The target was a bacterial protein containing a DUF4304 domain, and the sequence used may be only one domain of it.

Target sequence: MSDYTEEIHVVGNHLESLVAEWYELQGYFIRRNVKVGKRPRGGYECELDVVGFHPEQRSLVQIEPSLDAHTWTKREARYSKKFEAGRKYIPGLFPSMAIPEEAIDQIALFVYGGKSRDCIAGGRVILIRDFMEEIRAGIRDRRVARAAIPERFPLLRTLQFAAEYWERQEPR

The site combined helix, strand and loop residues. The binder was an antibody Fv.

Starting design: VH: QVQLVESGPGRVKPSQTLSLTCTVSGDSISFPSILWNWIRQPAGKELEWIGRINGNGIAKYNPSLKSRVTISVDRSKNEFSLTLNSVTAADTAVYFCGRSTGIRAIGYWGQGTLVTVSS VL: AIQMTQSPSTLSASVGDRVTITCRASQDITRRLAWYQQKPGKAPKLLIYDASKLRSGVPTRFSGSGSGTEFTLTISSLQPDDFASYYCQQYYDGFTFGRGTKVEIK

Computed backbone of the complex, before any changes:
């Protein structure tokens, strides 16, 4: 007897990769697509997109990037589940560190947004324009010839080239 | 020990710009998950959150003040600043700077500085 | 914006009394609520965060409870140092403070 089971395939995306590179450049250890809350019957309660730990700051970040264009109401329901799961399960991913739940910075990153909101489901909202400006500000003094971004960060290295050569030539 | 100290003029004339600086010691302003807040309190009145910024320059503002307020960070001086344009007597208050981790409670506060808006 | 309704606005009490202060949110804020103590001329001091978690160094006579829309700060046995104003603050969406409760000597 065959049993048809629908599997949800998690496909990494460029936005998640850029988030991971940016946080790794800042000294975070990054885990992506973290399945949490393993059920006795199988499966998991939730999947967290990006979880980072900064060993010097001893802090945790959970970043949930999305390309969705959903209403803020639909986003609220989705992110409530994501951020509740993060608060519940992320501390257990780092048991030897004894990191408290309140040290978790929870971020919803949206590409599409109309009226901006400050928070969603207890996490802070960042829109792509602000996120890209954060990256640009953090890399603008890194000259390609003198302070190259490591090759393991191809997205950031491409942005470093763009920041150096487009700013010099960019019309407004 | 984290300390925050507000500085700036104690008096500003109506229609001019209020500018304050918060100097941070005992912590680095550069960590992206630490948020640096401005809060004000008119005499005998409720506290009002003005806005916040992180060390990478991502700012958010109270919608009621957004058209007049700018918050900025100076990483080399370990400071962050408030600019409030076109002040009126309603802007007279004690101004506090504050530190929070992510969207959390404000765990560290400056002592506050009184700013009076008068001719 | 999320509004915080705090009651009572003023409370008269004697040393040793059990004091209860209430804060109501205009929408579900989960447990994203803090309580502050403020004495005249001083900055607020964080007492309770995440509705019920006591900040390090705060006396255990302070406790917080609630979730969703209704929250309570309790002082189990009022001490002379506790005569002050108390504020709740939500941090679920933006930052909004209650109007405060002044605890005065009876």
């Amino acid at each position: 007897m065959s049993d048809y089971t629908e599997e949800i395939h998690v496909v990494g995306n460029h936005l998640e990769s850029l988030v991971a590179e940016w946080y790794e450049l800042q000294g975070y250890f990054i885990r992506r697509n973290v399945k949490v809350g393993k059920r006795p019957r199988g499966g998991y309660e939730c999947e967290l997109d990006v979880v980072g730990f900064h060993p010097e700051q001893r802090s945790l970040v959970q970043i949930e990037p999305s390309l969705d264009a959903h209403t803020w109401t639909k986003r609220e329901a989705r992110y409530s589940k994501k951020f509740e799961a993060g608060r519940k399960y992320i501390p257990g991913l780092f048991p030897s560190m004894a990191i408290p739940e309140e040290a978790i910075d929870q971020i919803a990153l949206f590409v599409y947004g109309g009226k901006s909101r400050d928070c969603i489901a207890g996490g802070r909202v960042i829109l792509i324009r602000d996120f890209m400006e954060e990256i640009r500000a953090g890399i603008r003094d890194r000259r390609v010839a003198r302070a190259a971004i490591p090759e393991r960060f191809p997205l950031l290295r491409t942005l470093q080239f763009a920041a150096e050569y487009w700013e010099r030539q960019e019309p407004r | 020990q984290v300390q925050l100290v507000e500085s700036g003029p104690g008096r500003v004339k109506p229609s001019q710009t209020l500018s304050l600086t918060c100097t941070v010691s005992g912590d680095s302003i550069s960590f992206p998950s630490i948020l640096w807040n401005w809060i004000r309190q008119p005499a005998g009145k409720e506290l009002e959150w003005i806005g916040r910024i992180n060390g990478n320059g991502i700012a958010k503002y109270n919608p009621s003040l957004k058209s007049r307020v700018t918050i900025s960070v100076d990483r080399s001086k370990n400071e962050f600043s408030l600019t409030l344009n076109s002040v009126t007597a309603a802007d007279t208050a004690v101004y506090f700077c504050g530190r929070s981790t992510g969207i959390r409670a404000i765990g560290y506060w400056g002592q506050g500085t009184l700013v009076t808006v008068s001719s | 914006a999320i509004q915080m309704t705090q009651s009572p606005s003023t409370l008269s009490a004697s040393v040793g009394d059990r004091v209860t202060i209430t804060c109501r949110a205009s929408q579900d804020i989960t447990r994203r609520l803090a309580w502050y103590q403020q004495k005249p001329g001083k900055a607020p001091k964080l007492l309770i965060y995440d509705a019920s978690k006591l900040r390090s160094g705060v006396p255990t006579r302070f406790s917080g409870s609630g979730s969703g829309t209704e929250f309570t700060l309790t002082i189990s046995s009022l001490q002379p140092d506790d005569f002050a104003s108390y504020y709740c603050q939500q941090y679920y969406d933006g930052f909004t403070f209650g109007r405060g409760t002044k605890v005065e000597i009876k």

The starting VH lay against Gln26, Tyr28, Gln57, Asp105, Arg124 and Glu134, while VL reached Glu76, Glu101, Glu102 and the loop from Arg117 to Gly122. Binder residues are marked VH or VL, unmarked residues are the target's, and numbering is sequential along each chain. All structures and shifts in binding were computed, and none was checked by measurement.

The first variant combined VH F31T, R52Y, I58Y and I103R. In that order, the old residues touched Gln57, paired with Asp118, lay against Glu134, and contacted Cys119 and Arg124. With these changes, the binder was predicted to be far weaker than the starting design, which remained the current lead. No reliable pose emerged. Losing a salt bridge and putting arginine near Arg124 may both have hurt.

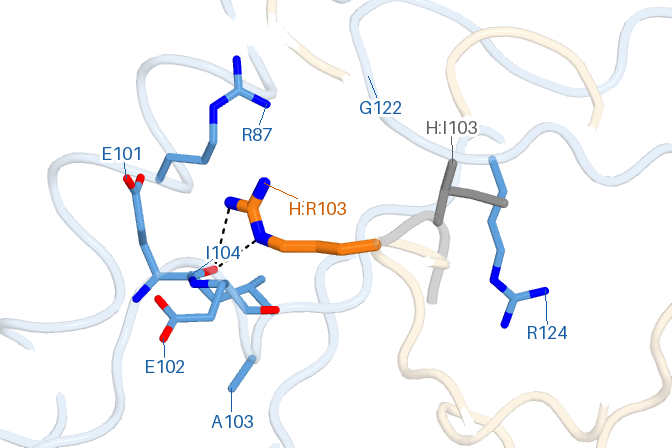
VH I103R near Glu102, Ile104 and Arg124, with the old side chain gray, the new one orange and target residues blue. Here and below, any dashes link polar atoms that lie close in one sampled model; the description keeps to bonds found in a majority of the models.

VH S33D and VL Y92F replaced hydrogen-bond partners of Asp105 and Glu76, respectively. Affinity was expected to fall steeply. The binder could not be placed with confidence, and repulsion between the new aspartate and Asp105 was one possible cause.

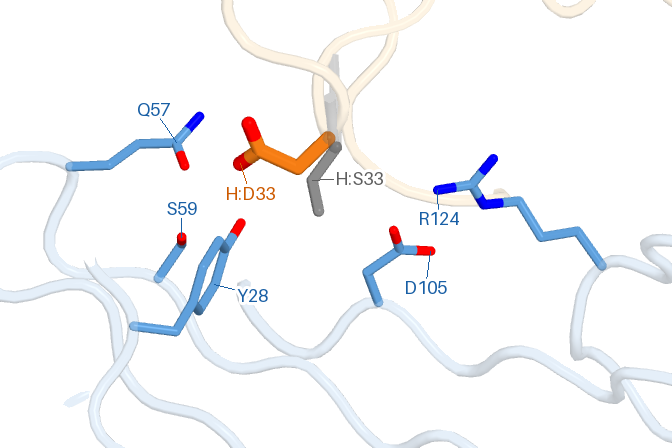
VH S33D, laid onto the earlier pose, near Tyr28, Gln57 and Asp105.

VH G102A came with VL Y49P and D93Y. The glycine grazed Asp105, the tyrosine hydrogen-bonded to Glu102, and the aspartate paired with Arg117. Against the current lead, this variant ranked far lower for predicted binding. Its pose was uncertain. Two polar contacts had been given up, and proline may have distorted the framework.

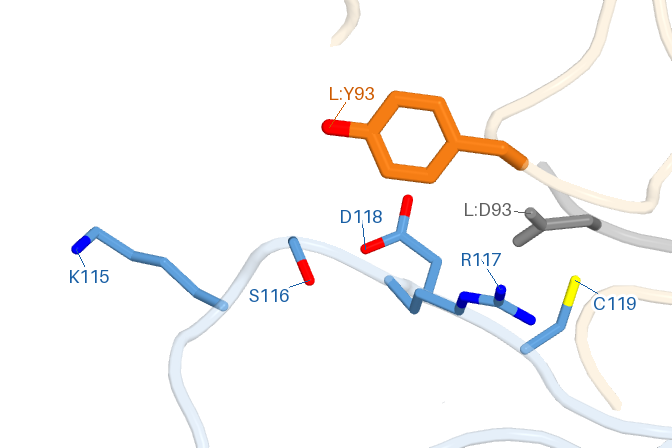
VL D93Y beside Arg117, Asp118 and Cys119.

The next variant carried VH S33G and T101V with VL S52D and F95L. VH Ser33 bonded to Asp105, VH Thr101 brushed Glu102, and neither VL residue had a steady contact. The binder was modelled as much weaker, with no dependable pose. Glycine could have loosened CDR-H1 as well as removing a hydrogen bond.

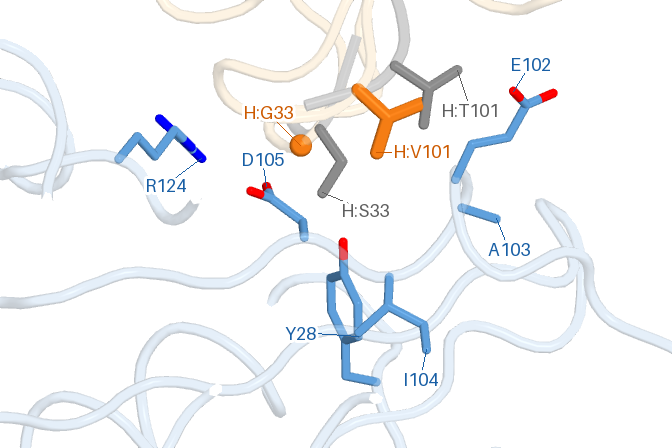
VH S33G and T101V near Tyr28, Glu102 and Asp105.

VH P32N, S33K and I58E were combined with VL Y49K. VH Pro32 rested on Tyr28, and the other three contacted Asp105, Glu134 and Glu102, respectively. Predicted affinity dropped sharply, and the placement was unresolved. A glutamate beside Glu134 may have been repelled.

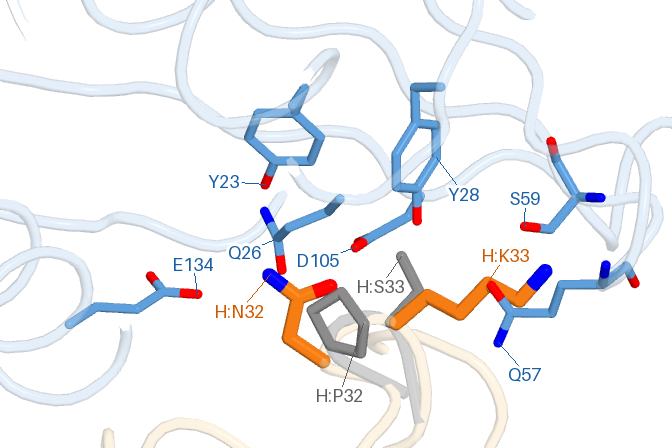
VH P32N and S33K, laid onto the earlier pose, near Tyr28, Gln57 and Asp105.

VH P32N and S33R altered only the residues against Tyr28 and Asp105. This variant ranked far below the current lead for computed binding, again without a trustworthy pose. A positive charge near Asp105 was apparently not enough, perhaps because arginine was too long or the proline's packing was missed.

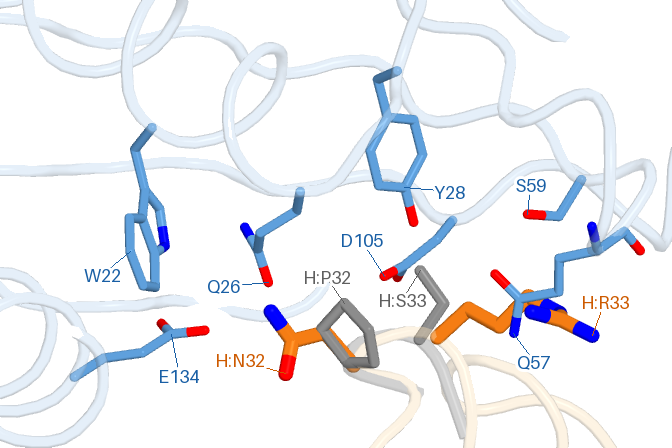
VH P32N and S33R, laid onto the earlier pose, near Tyr28, Gln57 and Asp105.

VH P32K and I58V, at the contacts with Tyr28 and Glu134, came with VL R32P and D93K. VL Arg32 bonded to Gln106 and the Gly122 backbone, and VL Asp93 paired with Arg117. The result was predicted to be a far weaker binder, and no convincing pose was found. Reversing the charge opposite Arg117 was a plausible contributor.

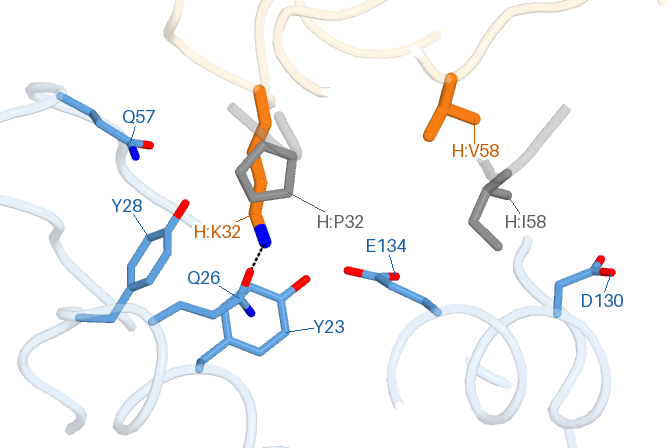
VH P32K and I58V near Tyr28, Gln57 and Glu134.

VH F31Y, P32I and N56V replaced the phenylalanine on Gln57, the proline on Tyr28, and an asparagine bonded to Gln26 and Glu134. Affinity was expected to rise, and this variant became the current lead.

VH Tyr31 kept Gln57, reached His54 and hydrogen-bonded to Glu56. VH Ile32 settled against Trp22, Tyr23 and Gln26, and VH Val56 against Glu134 and Gly138. VH Asn54 now bonded to Glu134 and VH Lys60 formed a salt bridge with Asp118, while VL Tyr49 lost its bond to Glu102. More nonpolar packing on the helices probably helped, though the credit could not be divided among the changes.

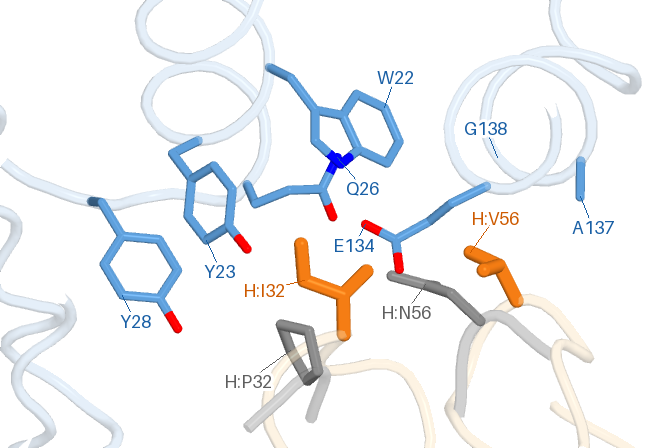
VH P32I and N56V among Trp22, Tyr23, Gln26, Glu134 and Gly138.

VH S33N and VL T30D followed. The serine by now bonded to Tyr28 and Gln57, and the threonine had no steady contact. The variant ranked higher for predicted binding and took over as the current lead. VH Asn33 kept both partners, while VL Asp30 sat near the like-charged Glu76. The amide may have offered better geometry, but the contacts did not explain the gain.

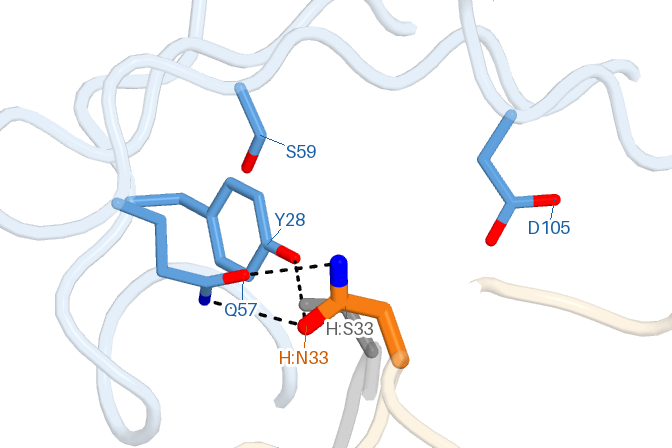
VH S33N near Tyr28, Gln57 and Asp105.

VH Y31P, N33S and G102D were tried with VL R32H. VH Tyr31 and Asn33 held the patch around Gln57, VH Gly102 grazed Asp105 and Arg124, and VL Arg32 lay on Cys119 and Gly122. The binder was computed to be weaker than the current lead. The proline made no steady contact, the serine lacked both hydrogen bonds, and the aspartate pressed against Asp105. The histidine kept the Gly122 backbone bond, so the VH changes seemed the likelier cause.

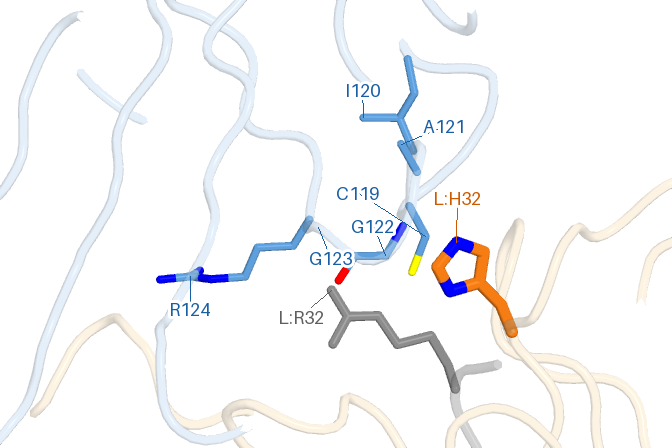
VL R32H beside Cys119 and Gly122.

VH Y31W and I34R exchanged the tyrosine on His54, Glu56 and Gln57 and an isoleucine that just reached Gln57. Predicted affinity held roughly steady, and the current lead was kept. Tryptophan covered all three residues without the hydrogen bond, and arginine lay against Gln57. The added packing, with new bonds to Glu101 and Glu102 elsewhere, may have offset that loss.

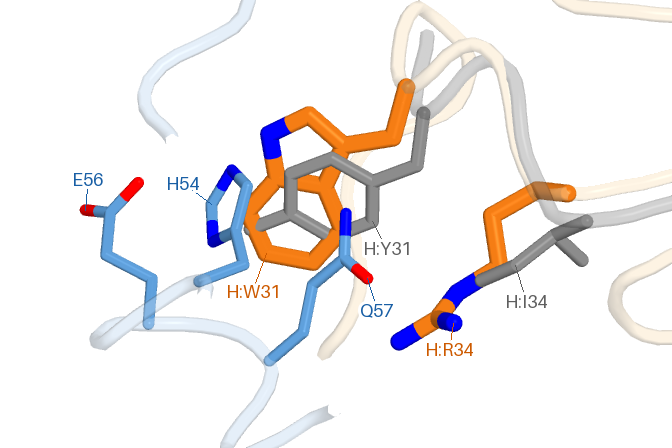
VH Y31W and I34R beside His54, Glu56 and Gln57.

VH I32M, V56L and G102N came with VL Y92M. The first two old residues lay on the helices, the glycine grazed Asp105 and Arg124, and the tyrosine touched Cys119. The variant ranked about level for modelled binding and was not adopted. VH Met32 kept the same partners, and VH Leu56 traded Ala137 and Gly138 for Trp22. VH Asn102 and VL Met92 gained bonds to the target backbone, but bonds to Glu56 and Tyr28 disappeared, so gains and losses perhaps cancelled.

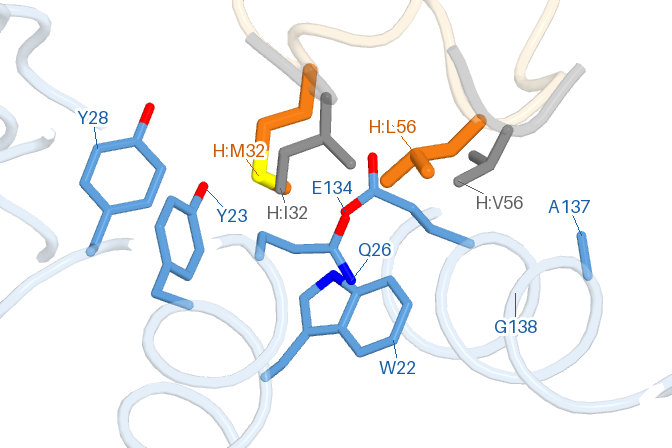
VH I32M and V56L near Trp22, Tyr23, Gln26 and Glu134.

VH Y31L and VL Y49P removed two tyrosines, the first on His54, Glu56 and Gln57, the second only skimming Glu101. The binder was predicted to be far weaker. Leucine reached only Gln57, and VH Asn33 lost its bond to that residue. Proline, barely in contact with Glu102, may also have strained the framework, since both variants containing it fared very poorly.

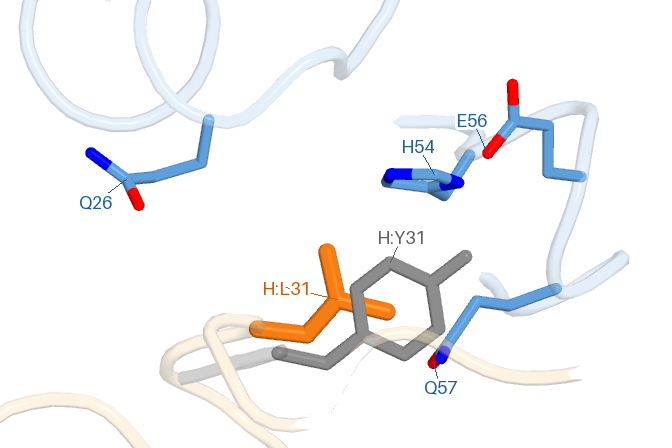
VH Y31L near His54, Glu56 and Gln57.

VH Y31R and G102W were joined by VL S56R. The tyrosine covered the His54 patch, the glycine was marginally in contact, and the serine had no steady partner. Affinity was expected to fall. VH Arg31 touched only Gln57, and VL Arg56 found no partner. The tryptophan spread over Glu102 to Asp105, and its bulk may explain why the pose shifted.

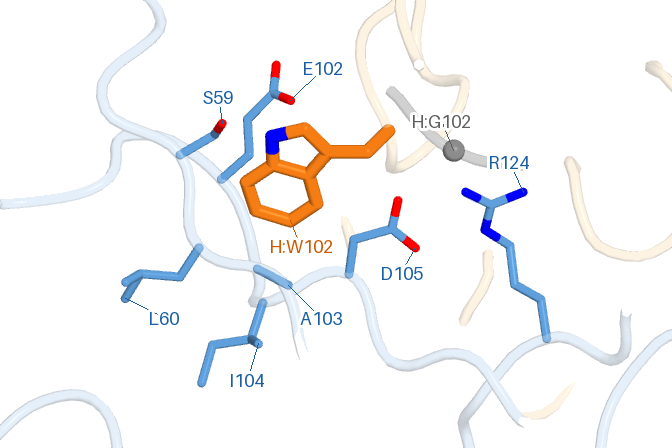
VH G102W against Glu102, Ala103, Ile104 and Asp105.

VH R99K came with VL D30W and R55Y. Neither arginine had a steady contact, and the aspartate sat near Glu76. Computed binding ranked about equal with that of the current lead, which stayed in place. Only the tryptophan engaged the target, at Glu76, Ala121 and Gly122. Why this extra packing brought no clear benefit was not evident.

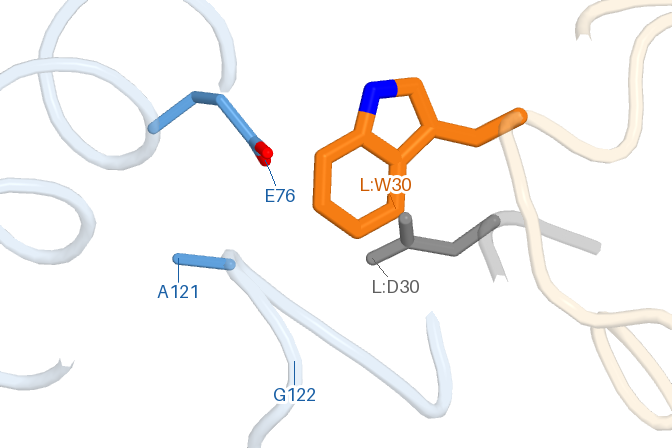
VL D30W beside Glu76, Ala121 and Gly122.

VH I32V and I103V shortened two isoleucines, one on Trp22, Tyr23 and Gln26, the other by now without a steady contact. The binder was predicted to be weaker. VH Val103 touched Arg124, but VH Val32 retained only Gln26, suggesting that it was too short to reach the aromatic pair.

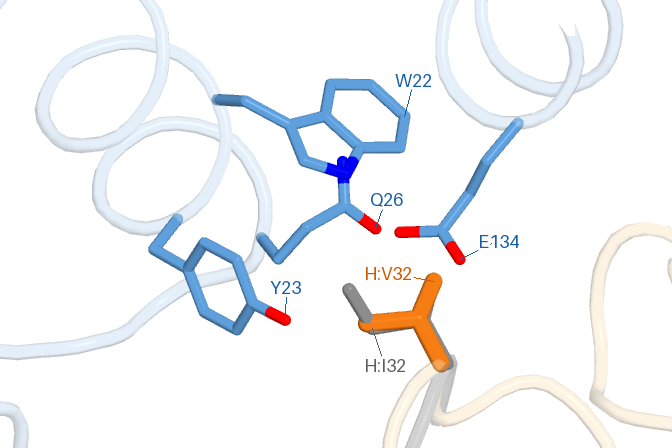
VH I32V near Trp22, Tyr23 and Gln26.

VH L35F and I103L were combined with VL Y92F and D93N. Neither old VH residue had a steady contact, VL Tyr92 lay on Cys119, and VL Asp93 now sat near Asp118. Predicted affinity rose, making this the current lead.

VH Phe35 and Leu103 both met Arg124, with the leucine also touching Asp118. VL Phe92 kept Cys119, and VL Asn93 brushed Asp118 without a like charge. Packing around Arg124 and relief of repulsion were both plausible reasons. VL Y92F had earlier appeared in a much weaker prediction, but with VH S33D and while the tyrosine still bonded to Glu76.

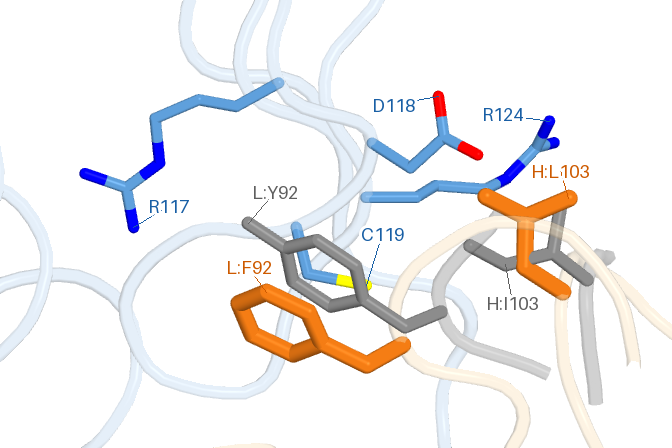
VL Y92F and VH I103L near Asp118, Cys119 and Arg124.

That variant was the best overall, with a confidently modelled interface and far better predicted binding than the start. It carried VH F31Y, P32I, S33N, L35F, N56V and I103L, and VL T30D, Y92F and D93N.

Final design: VH: QVQLVESGPGRVKPSQTLSLTCTVSGDSISYINIFWNWIRQPAGKELEWIGRINGVGIAKYNPSLKSRVTISVDRSKNEFSLTLNSVTAADTAVYFCGRSTGLRAIGYWGQGTLVTVSS VL: AIQMTQSPSTLSASVGDRVTITCRASQDIDRRLAWYQQKPGKAPKLLIYDASKLRSGVPTRFSGSGSGTEFTLTISSLQPDDFASYYCQQYFNGFTFGRGTKVEIK

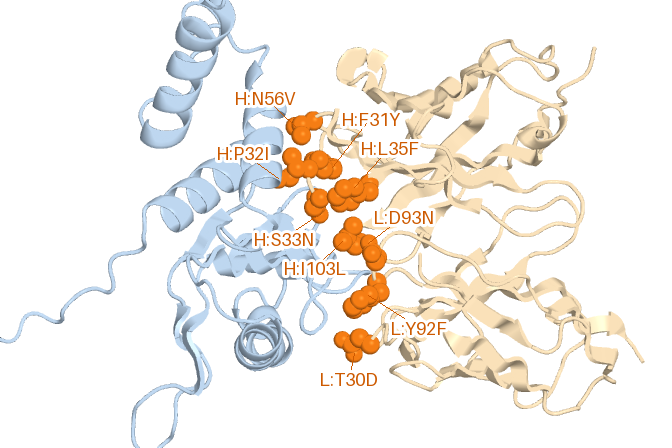
The final complex, with the target pale blue, the binder pale orange and side chains that differ from the start as orange spheres.

The predictions favored an interface built around CDR-H1: a large aromatic at VH 31 over His54, Glu56 and Gln57, isoleucine or methionine at VH 32 against Trp22 and Tyr23, and asparagine at VH 33 bonding to Tyr28 and Gln57. They also favored aliphatic residues at VH 56 and 58 along the Glu134 helix, and nonpolar ones at VH 35 and 103 against Arg124. VH Asn54 bonded to Glu134, VH Lys60 paired with Asp118, and VL Arg32 and Phe92 held the Cys119 loop, with a neutral residue at VL 93.

Variants with a nonaromatic VH 31, valine at VH 32, a charge or glycine at VH 33, aspartate or tryptophan at VH 102, or proline at VL 49 were all predicted to bind less well. Those choices looked best avoided, although each was tried only alongside other changes.